Reading an antibody interface with UPF0473 protein GXX53_01210

The starting design is an antibody Fv modelled against UPF0473 protein GXX53_01210 from a Tissierellia bacterium. Its heavy chain meets an acidic loop, while its light chain lies across neighbouring strands. All structures and outcomes here come from computation, and none has been checked by experiment.

Target sequence: MRDKIVLLDEMGNEVEFEVVMKFGLDDSDYAVLLPVDDLENEMFLRFEIDENGKPILVPLDEYDKEYEVVKETYEEFKRERLQ

Starting design: VH: DVQLQESGPSLVKPSQTLSLTCSVTGDSVTSRAWSWIRKFPGNRLEYMGYVRRDGELYYNPSLKSRISITRDTSKNQYYLDLNSVTTEDTATYYCANRHGEYWGQGTLVTVSA VL: DIVLTQSPATLSVTPGNSVSLSCRASQSELLLIHWYQQKSHESPRLLIKYDDIRASGIPSRFRGRGRGTRFRLSINSVETEDFGMYFCQQQLVGQHTFGGGTKLEIK

Predicted structure:
């Protein structure tokens, strides 16, 4: 079920993530990732397109309202799975 | 509650602009992202583009030079303009929200000399 | 461009039997796969979004799954109301593509 992706940290090191969930809200689509070595820290990212037309994932700023909405949506999906 | 209805001409001549209107009821045109999709003869579907709630636009790259999507908040409508049409633009045109939860009935547009 | 290949083009089934419809992507990148049903003279109806999430009001007999480039829509115990066209769609910012469809018809 879960895909894995590799992203680079600020030092250029490869970090592997599991794609936990994908979903959309009205304007954008989002992914929830877990680092394979830190299973308690979900990252919330938005799908975007780079200048070459390639899809990329951009982390959400945790101080934006968008982050709160996306996190709340993810938590609702998680609760539905545990019932 | 949300309802969408396409309106516009059923016949357009080649090289002209195809202009369609989607009337939205049950929701504000600024409260969702809204899209245009078309179905060609032979059951092929094409996603044409959408407008975000904040007004930002996405256009299918194959149409980018010809397509325009706009909104009118006072009439609660959004629009499709497709320039320089050819007979290959003959299709049933649908308005829908970006997620595809609500669709209009579709309107057949024929491009013919 | 990402090409979605749906197979088979036509699938004949007796009501009550189960089926599985295939959608294969030409390349594997951050894909978001949706499934639509379209009956004659009707608008498309969203069934499955984001690979495996059922849309609101969709019966549990419809299930999506997929990984990498291979995606499937399962319909358990097909009902007479289920006959029609089925399309997969990938939805990425900057690139939106439908598959060619599978016709589900009575055997």
């Amino acid at each position: 079920m879960r895909d894995k992706i590799v992203l680079l940290d600020e030092m250029g090191n490869e970090v592997e993530f599991e794609v936990v969930m994908k979903f959309g809200l009205d304007d954008s689509d989002y992914a929830v990732l877990l680092p394979v070595d830190d299973l308690e820290n979900e990252m919330f990212l938005r799908f975007e397109i780079d200048e070459n037309g390639k899809p990329i994932l951009v982390p959400l700023d945790e101080y934006d309202k968008e982050y709160e909405v996306v996190k709340e949506t993810y938590e609702e999906f998680k609760r539905e799975r545990l019932q | 509650d949300v309802q969408l209805q396409e309106s516009g001409p059923s016949l357009v001549k080649p090289s002209q602009t195809l202009s369609l209107t989607c009337s939205v009821t049950g929701d504000s045109v600024t409260s969702r992202a809204w899209s245009w999709i078309r179905k060609f003869p032979g059951n092929r579907l094409e996603y044409m583009g959408y407008v975000r709630r904040d007004g930002e636009l996405y256009y299918n790259p194959s149409l980018k030079s010809r397509i325009s999507i706009t909104r009118d908040t006072s009439k609660n409508q959004y629009y499709l303009d497709l320039n320089s049409v050819t007979t290959e633009d003959t299709a049933t045109y649908y308005c829908a929200n970006r997620h595809g939860e609500y669709w209009g009935q579709g309107t057949l547009v024929t491009v013919s000399a | 461009d990402i090409v979605l290949t749906q197979s088979p083009a036509t699938l004949s089934v007796t009501p009550g039997n189960s089926v599985s419809l295939s959608c294969r992507a030409s390349q594997s990148e951050l894909l978001l796969i949706h499934w639509y049903q379209q009956k004659s003279h009707e608008s498309p109806r969203l069934l499955i979004k984001y690979d495996d999430i059922r849309a609101s009001g969709i019966p549990s007999r419809f299930r999506g799954r997929g990984r990498g480039t291979r995606f499937r829509l399962s319909i358990n115990s097909v009902e007479t109301e289920d006959f029609g066209m089925y399309f997969c769609q990938q939805q990425l910012v900057g690139q939106h593509t439908f598959g060619g469809g599978t016709k589900l018809e009575i055997k």

Residues are numbered sequentially along each chain, without an antibody numbering scheme. Heavy-chain R32, R52 and R53 gather around the target's loop residues D26 and D27, and heavy-chain R98 forms a salt bridge with target D29. Light-chain Y50 lies against target K22, F23, G24 and D29, while light-chain D51 pairs with target K22. Light-chain L30, L92 and V93 cover a hydrophobic patch that includes target F47, I49 and P55. Each mutant is compared with the baseline, the best design up to that point.

Problem: What does light-chain L92→S do in CDR-L3?

Solution: It is predicted to be harmless, and the baseline stays. Leucine rests against target F47 and P55, whereas the small, polar serine only grazes P55. This particular hydrophobic contact seems dispensable.

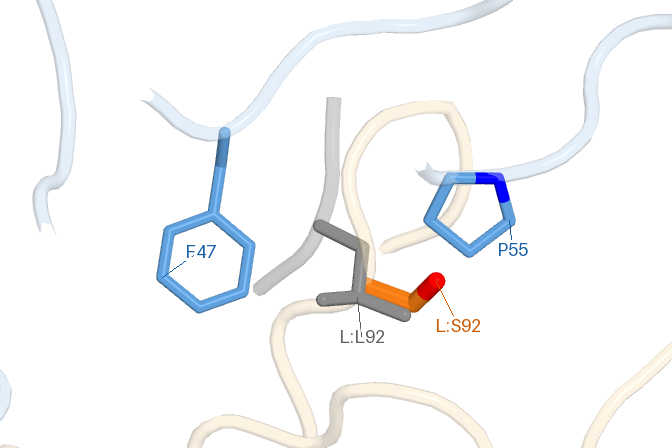
Light-chain L92→S beside target F47 and P55, with the old side chain gray, the new one orange and the target's residues blue. These views use one predicted model apiece and draw its polar contacts as dashes; the text follows the consensus of the predictions, so the two can differ.

Problem: How does heavy-chain H99→L in CDR-H3 fare?

Solution: The mutant is a better predicted binder and becomes the baseline. Histidine touches target L25 and hydrogen-bonds to its backbone. Leucine gives up that bond but lies against both G24 and L25. Glycine leaves the backbone exposed, and a flexible aliphatic side chain may fit over it better than a ring does.

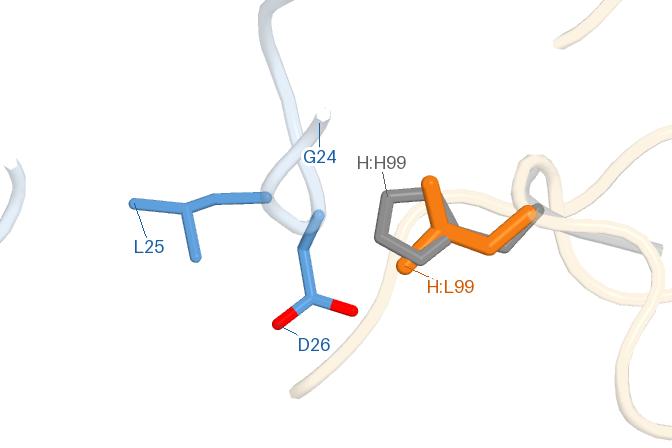
Heavy-chain H99→L near target G24, L25 and D26.

Problem: What follows from combining heavy-chain A33→G, L57→T and L99→H with light-chain E29→R?

Solution: The predicted effect is strongly negative. The restored histidine touches target G24 and bonds to the D26 backbone, but the packing against L25 goes. Heavy-chain R98 also loses its bond to the target's L25 backbone. The other three positions have little or no target contact before or after. Undoing the earlier gain may contribute, but the four changes cannot be separated.

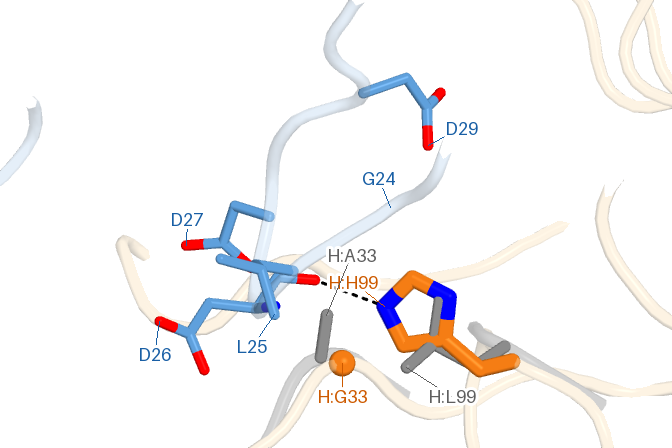
Heavy-chain L99→H and A33→G near target G24, L25, D26, D27 and D29.

Problem: What is the effect of heavy-chain L99→F?

Solution: This mutant is predicted to bind more weakly. Phenylalanine keeps the contacts with target G24 and L25 and adds D26, yet heavy-chain R52 and R98 lose a hydrogen bond and a packing contact, respectively, with target S28. The bulky ring may be displacing its neighbours.

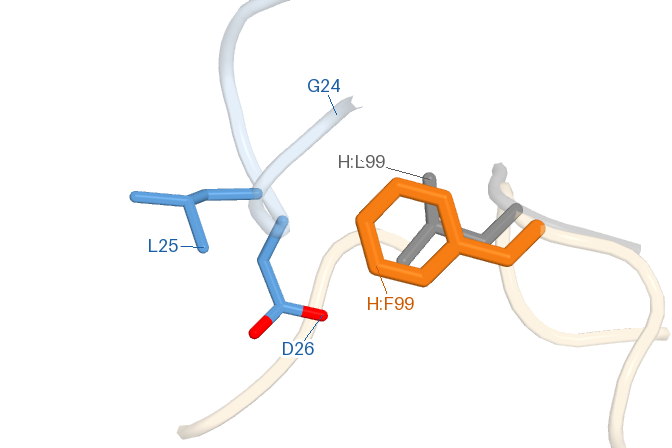
Heavy-chain L99→F beside target G24, L25 and D26.

Problem: What happens with heavy-chain R98→N in CDR-H3?

Solution: The change is predicted to destabilize the complex greatly. Arginine hydrogen-bonds to the backbone of target L25, D26 and S28 while pairing with D29, and asparagine makes no lasting contact. Short and uncharged, it presumably cannot replace a guanidinium group that serves several oxygens at once.

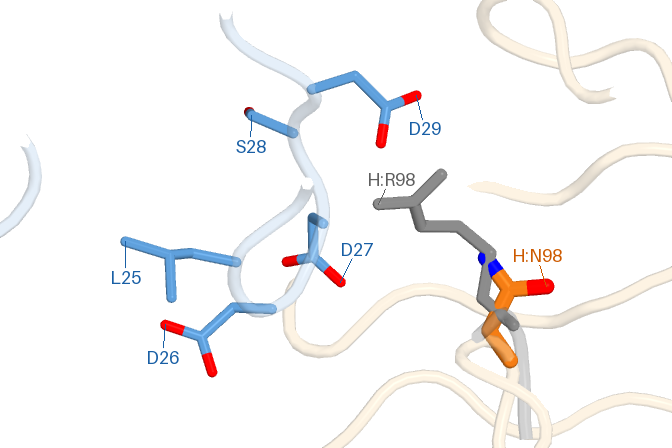
Heavy-chain R98→N beside target L25 through D29.

Problem: How does light-chain Q91→Y in CDR-L3 compare?

Solution: Predicted binding is about the same, so the baseline is retained. Glutamine's hydrogen bond to target D29 gives way to tyrosine packing against that residue. Light-chain L92 and Q95 gain contacts with target F47 and P55, respectively, and the gains and loss may simply balance.

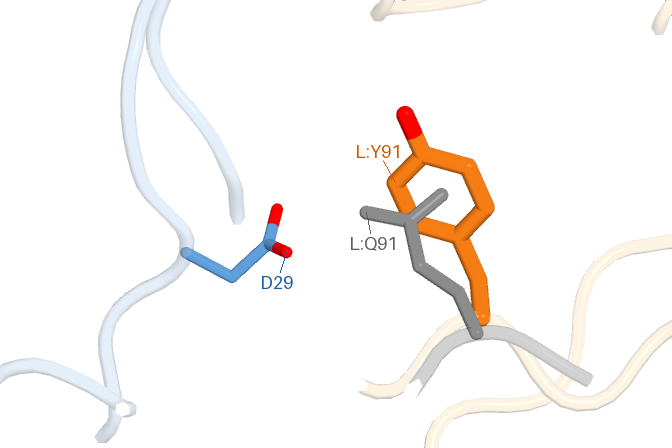
Light-chain Q91→Y next to target D29.

Problem: What comes of heavy-chain R32→I and R98→S together with light-chain D52→T and L92→S?

Solution: The mutant is a far poorer predicted binder. It cannot be placed reliably on the target, so its new contacts are unknown. The changes remove the side chains behind the heavy-chain R98 network, heavy-chain R32's contact with target D26, light-chain D52's salt bridge with target R81 and light-chain L92's contact with target P55. Losing R98 is a plausible cause, though it is not isolated here.

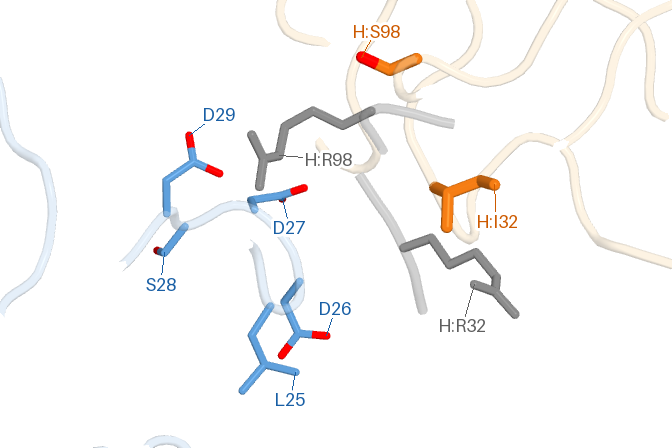
Heavy-chain R98→S and R32→I with target L25 through D29.

Problem: What about heavy-chain A33→R with light-chain Y50→L, L92→F and V93→Y?

Solution: The set is predicted to be very harmful, and no dependable binding arrangement emerges. In the baseline, light-chain Y50 in CDR-L2 hydrogen-bonds to target D29 and the G24 backbone, which a leucine side chain cannot do. The other changes add bulk beside the target's acidic loop and hydrophobic patch. Lost bonds or crowding could each be responsible.

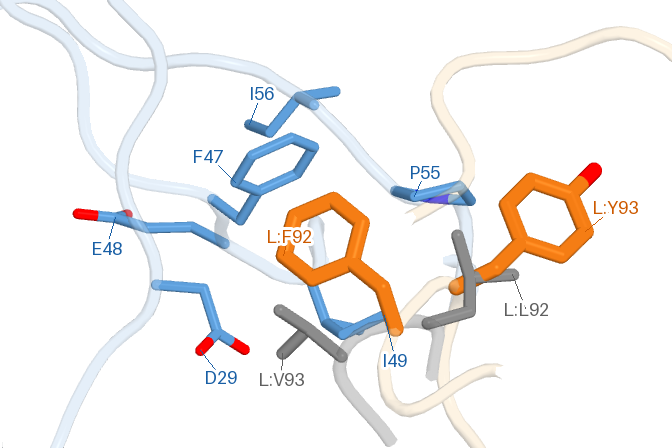
Light-chain V93→Y and L92→F, with the mutant overlaid on the baseline's pose, near target F47, I49 and P55.

Problem: What does light-chain V93→F do in CDR-L3?

Solution: The predicted effect is neutral, and the change is not kept. Valine touches target F47, E48 and I49, while phenylalanine settles against P55 instead. The patch appears to offer more than one resting place for a hydrophobic group.

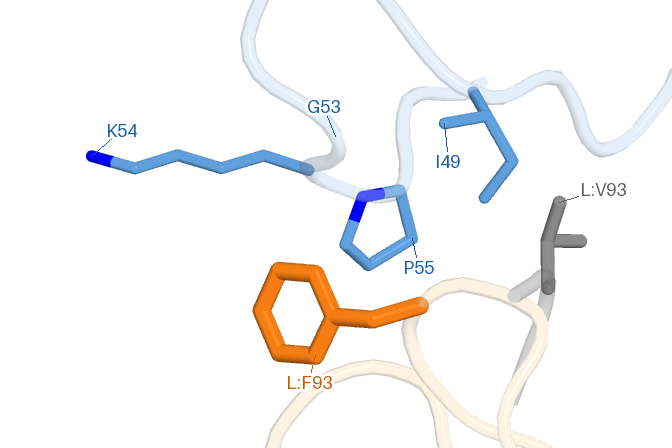
Light-chain V93→F, with the old binder overlaid on the new pose, near target I49, G53, K54 and P55.

Problem: How does heavy-chain R98→A fare?

Solution: The mutant is predicted to bind far more weakly, and its position on the target is uncertain. A methyl group can supply neither the backbone hydrogen bonds nor the salt bridge to target D29. As a lone change, it supports the inference that this arginine anchors the baseline.

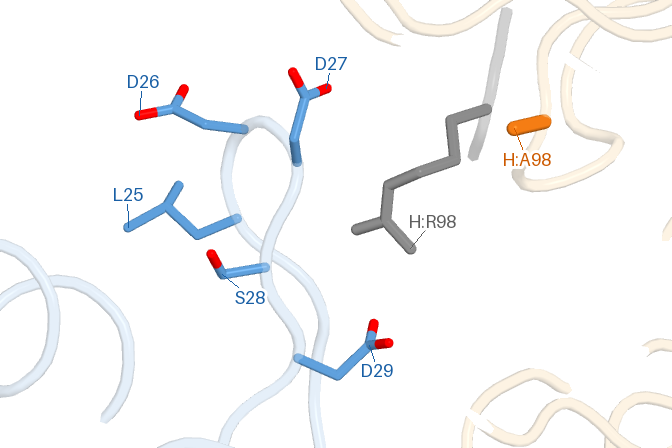
Heavy-chain R98→A with target L25 through D29.

Problem: And heavy-chain R98→Y?

Solution: This is a poorer predicted binder, though the loss is smaller than with asparagine or alanine. Tyrosine lies against target D27 and D29 and hydrogen-bonds to D29, but the backbone bonds and the positive charge are gone. Its reach and hydroxyl probably recover part of arginine's role.

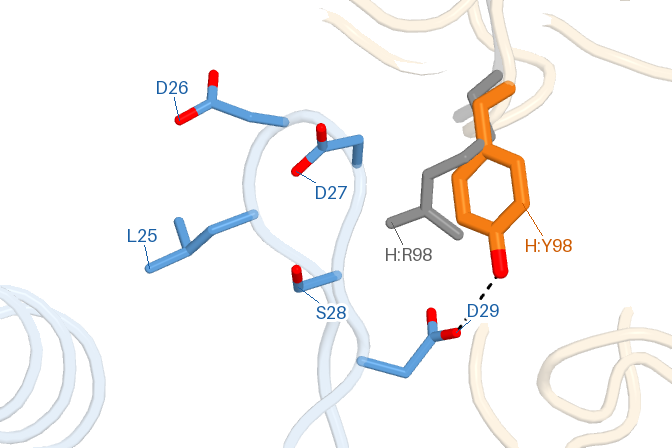
Heavy-chain R98→Y beside target L25 through D29.

Problem: What is the effect of heavy-chain R32→K in CDR-H1?

Solution: The swap is predicted to make little difference, leaving the baseline in place. Arginine rests on target D26, while lysine keeps the charge but scarcely reaches it. Close packing here seems to matter little.

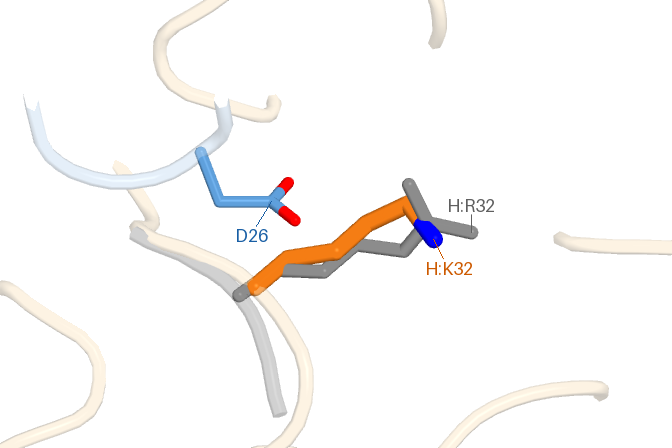
Heavy-chain R32→K near target D26.

Problem: What results from heavy-chain R52→K and R98→K plus light-chain L32→Q and Y50→W?

Solution: Together they are predicted to destabilize the complex. Heavy-chain K98 keeps the salt bridge to target D29 but bonds to the backbone only at L25, and heavy-chain K52 lacks arginine's bond to target S28. Light-chain Q32 retains target K22 but loses D29 and F47. Light-chain W50 touches target F23, G24 and F77 without tyrosine's hydrogen bonds. Every position gives something up, so none can be singled out.

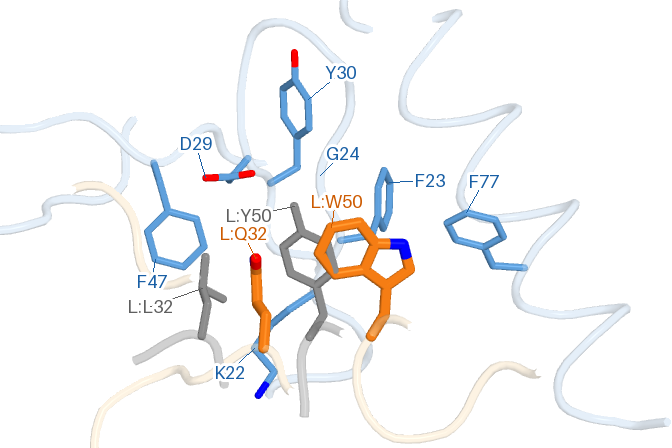
Light-chain Y50→W and L32→Q near target K22, F23, G24, D29, F47 and F77.

Problem: What do heavy-chain A33→G and L99→R do alongside light-chain L32→F and G94→S?

Solution: The mutant is predicted to bind more tightly, and all four changes enter the baseline. Heavy-chain R99 keeps leucine's contact with target G24, bonds to the backbone of D26 and S28, and forms a salt bridge with D29. It thus takes over much of the job of heavy-chain R98, which shifts to target D27. Light-chain F32 touches target K22, D29 and F47, as leucine did, while heavy-chain G33 and light-chain S94 make little or no contact. Extra positive charge at the acidic loop is a plausible explanation, but no mutant tests it alone.

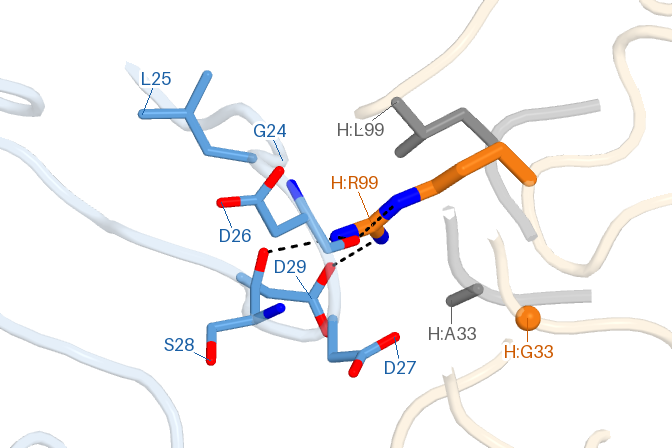
Heavy-chain L99→R and A33→G beside target G24 through D29.

Problem: How does light-chain Y50→Q compare?

Solution: It is a much poorer predicted binder. Tyrosine spans target K22, F23, G24 and D29 with hydrogen bonds to the last two, whereas glutamine touches only F23. The heavy-chain arginines also rearrange around the loop. Polarity alone seems insufficient, and the site probably wants a flat ring with a well-placed hydroxyl.

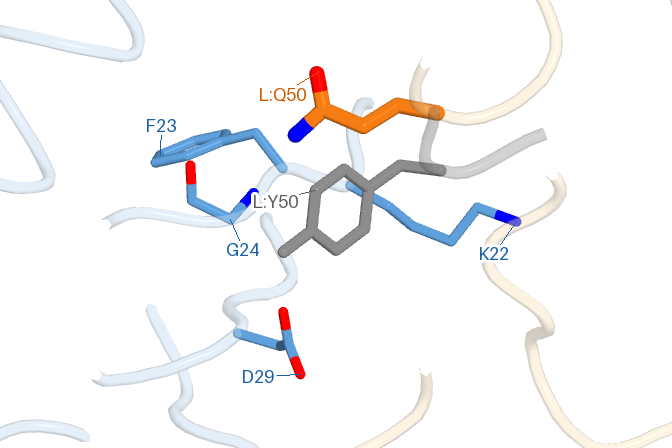
Light-chain Y50→Q beside target K22, F23, G24 and D29.

Problem: What happens with heavy-chain R52→K, R53→Y, R98→H and R99→E?

Solution: The combination is predicted to be harmful and is not kept. Heavy-chain K52, Y53 and H98 all touch target D27, but the arginines' salt bridges to D26 and D27 disappear. Heavy-chain E99 makes no stable contact, plausibly because target D29 repels it. The result fits a need for positive charge without showing which change costs most.

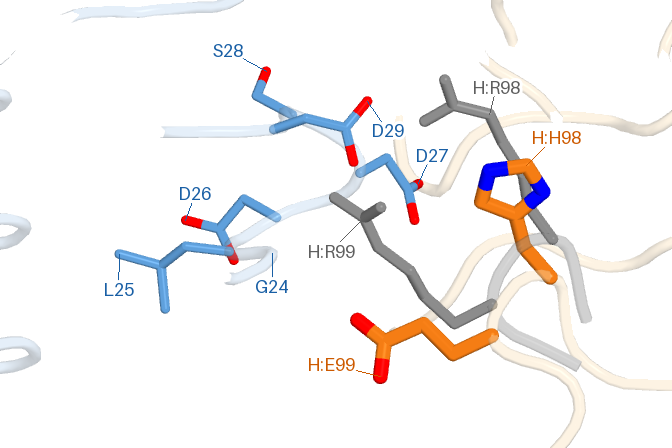
Heavy-chain R99→E and R98→H near target G24 through D29.

The best design overall carries heavy-chain A33→G and H99→R, the latter by way of leucine, and light-chain L32→F and G94→S. It is a far better predicted binder than the starting design, although confidence in its modelled interface is only moderate.

Final design: VH: DVQLQESGPSLVKPSQTLSLTCSVTGDSVTSRGWSWIRKFPGNRLEYMGYVRRDGELYYNPSLKSRISITRDTSKNQYYLDLNSVTTEDTATYYCANRRGEYWGQGTLVTVSA VL: DIVLTQSPATLSVTPGNSVSLSCRASQSELLFIHWYQQKSHESPRLLIKYDDIRASGIPSRFRGRGRGTRFRLSINSVETEDFGMYFCQQQLVSQHTFGGGTKLEIK

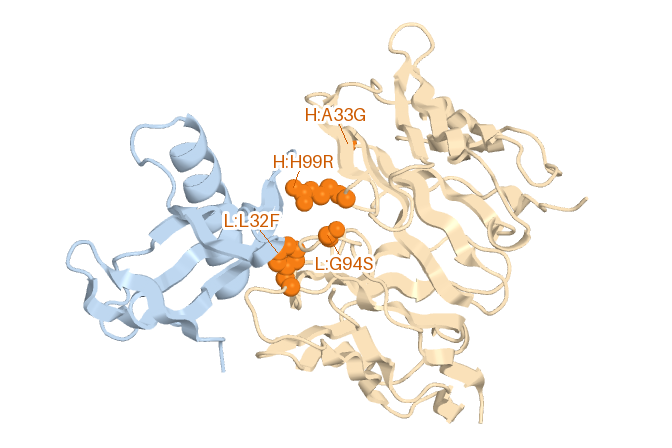
The whole final complex, with the target pale blue, the binder pale orange and the side chains that differ from the start as orange spheres.

The predictions favor arginines around the target's D26, D27 and D29, where they can combine salt bridges with backbone hydrogen bonds. Heavy-chain R98 has the most direct support, joined in the final design by heavy-chain R99, R52 and R53. They also favor tyrosine at light-chain 50, lying across target K22 to G24 and bonding to D29. Hydrophobic side chains at light-chain 30, 32, 92 and 93 cover the patch around target F47 and P55, although 92 tolerates serine and 93 phenylalanine. The models argue against short or neutral side chains at heavy-chain 98, phenylalanine at heavy-chain 99, glutamine at light-chain 50 and, less directly, negative charge facing the acidic loop.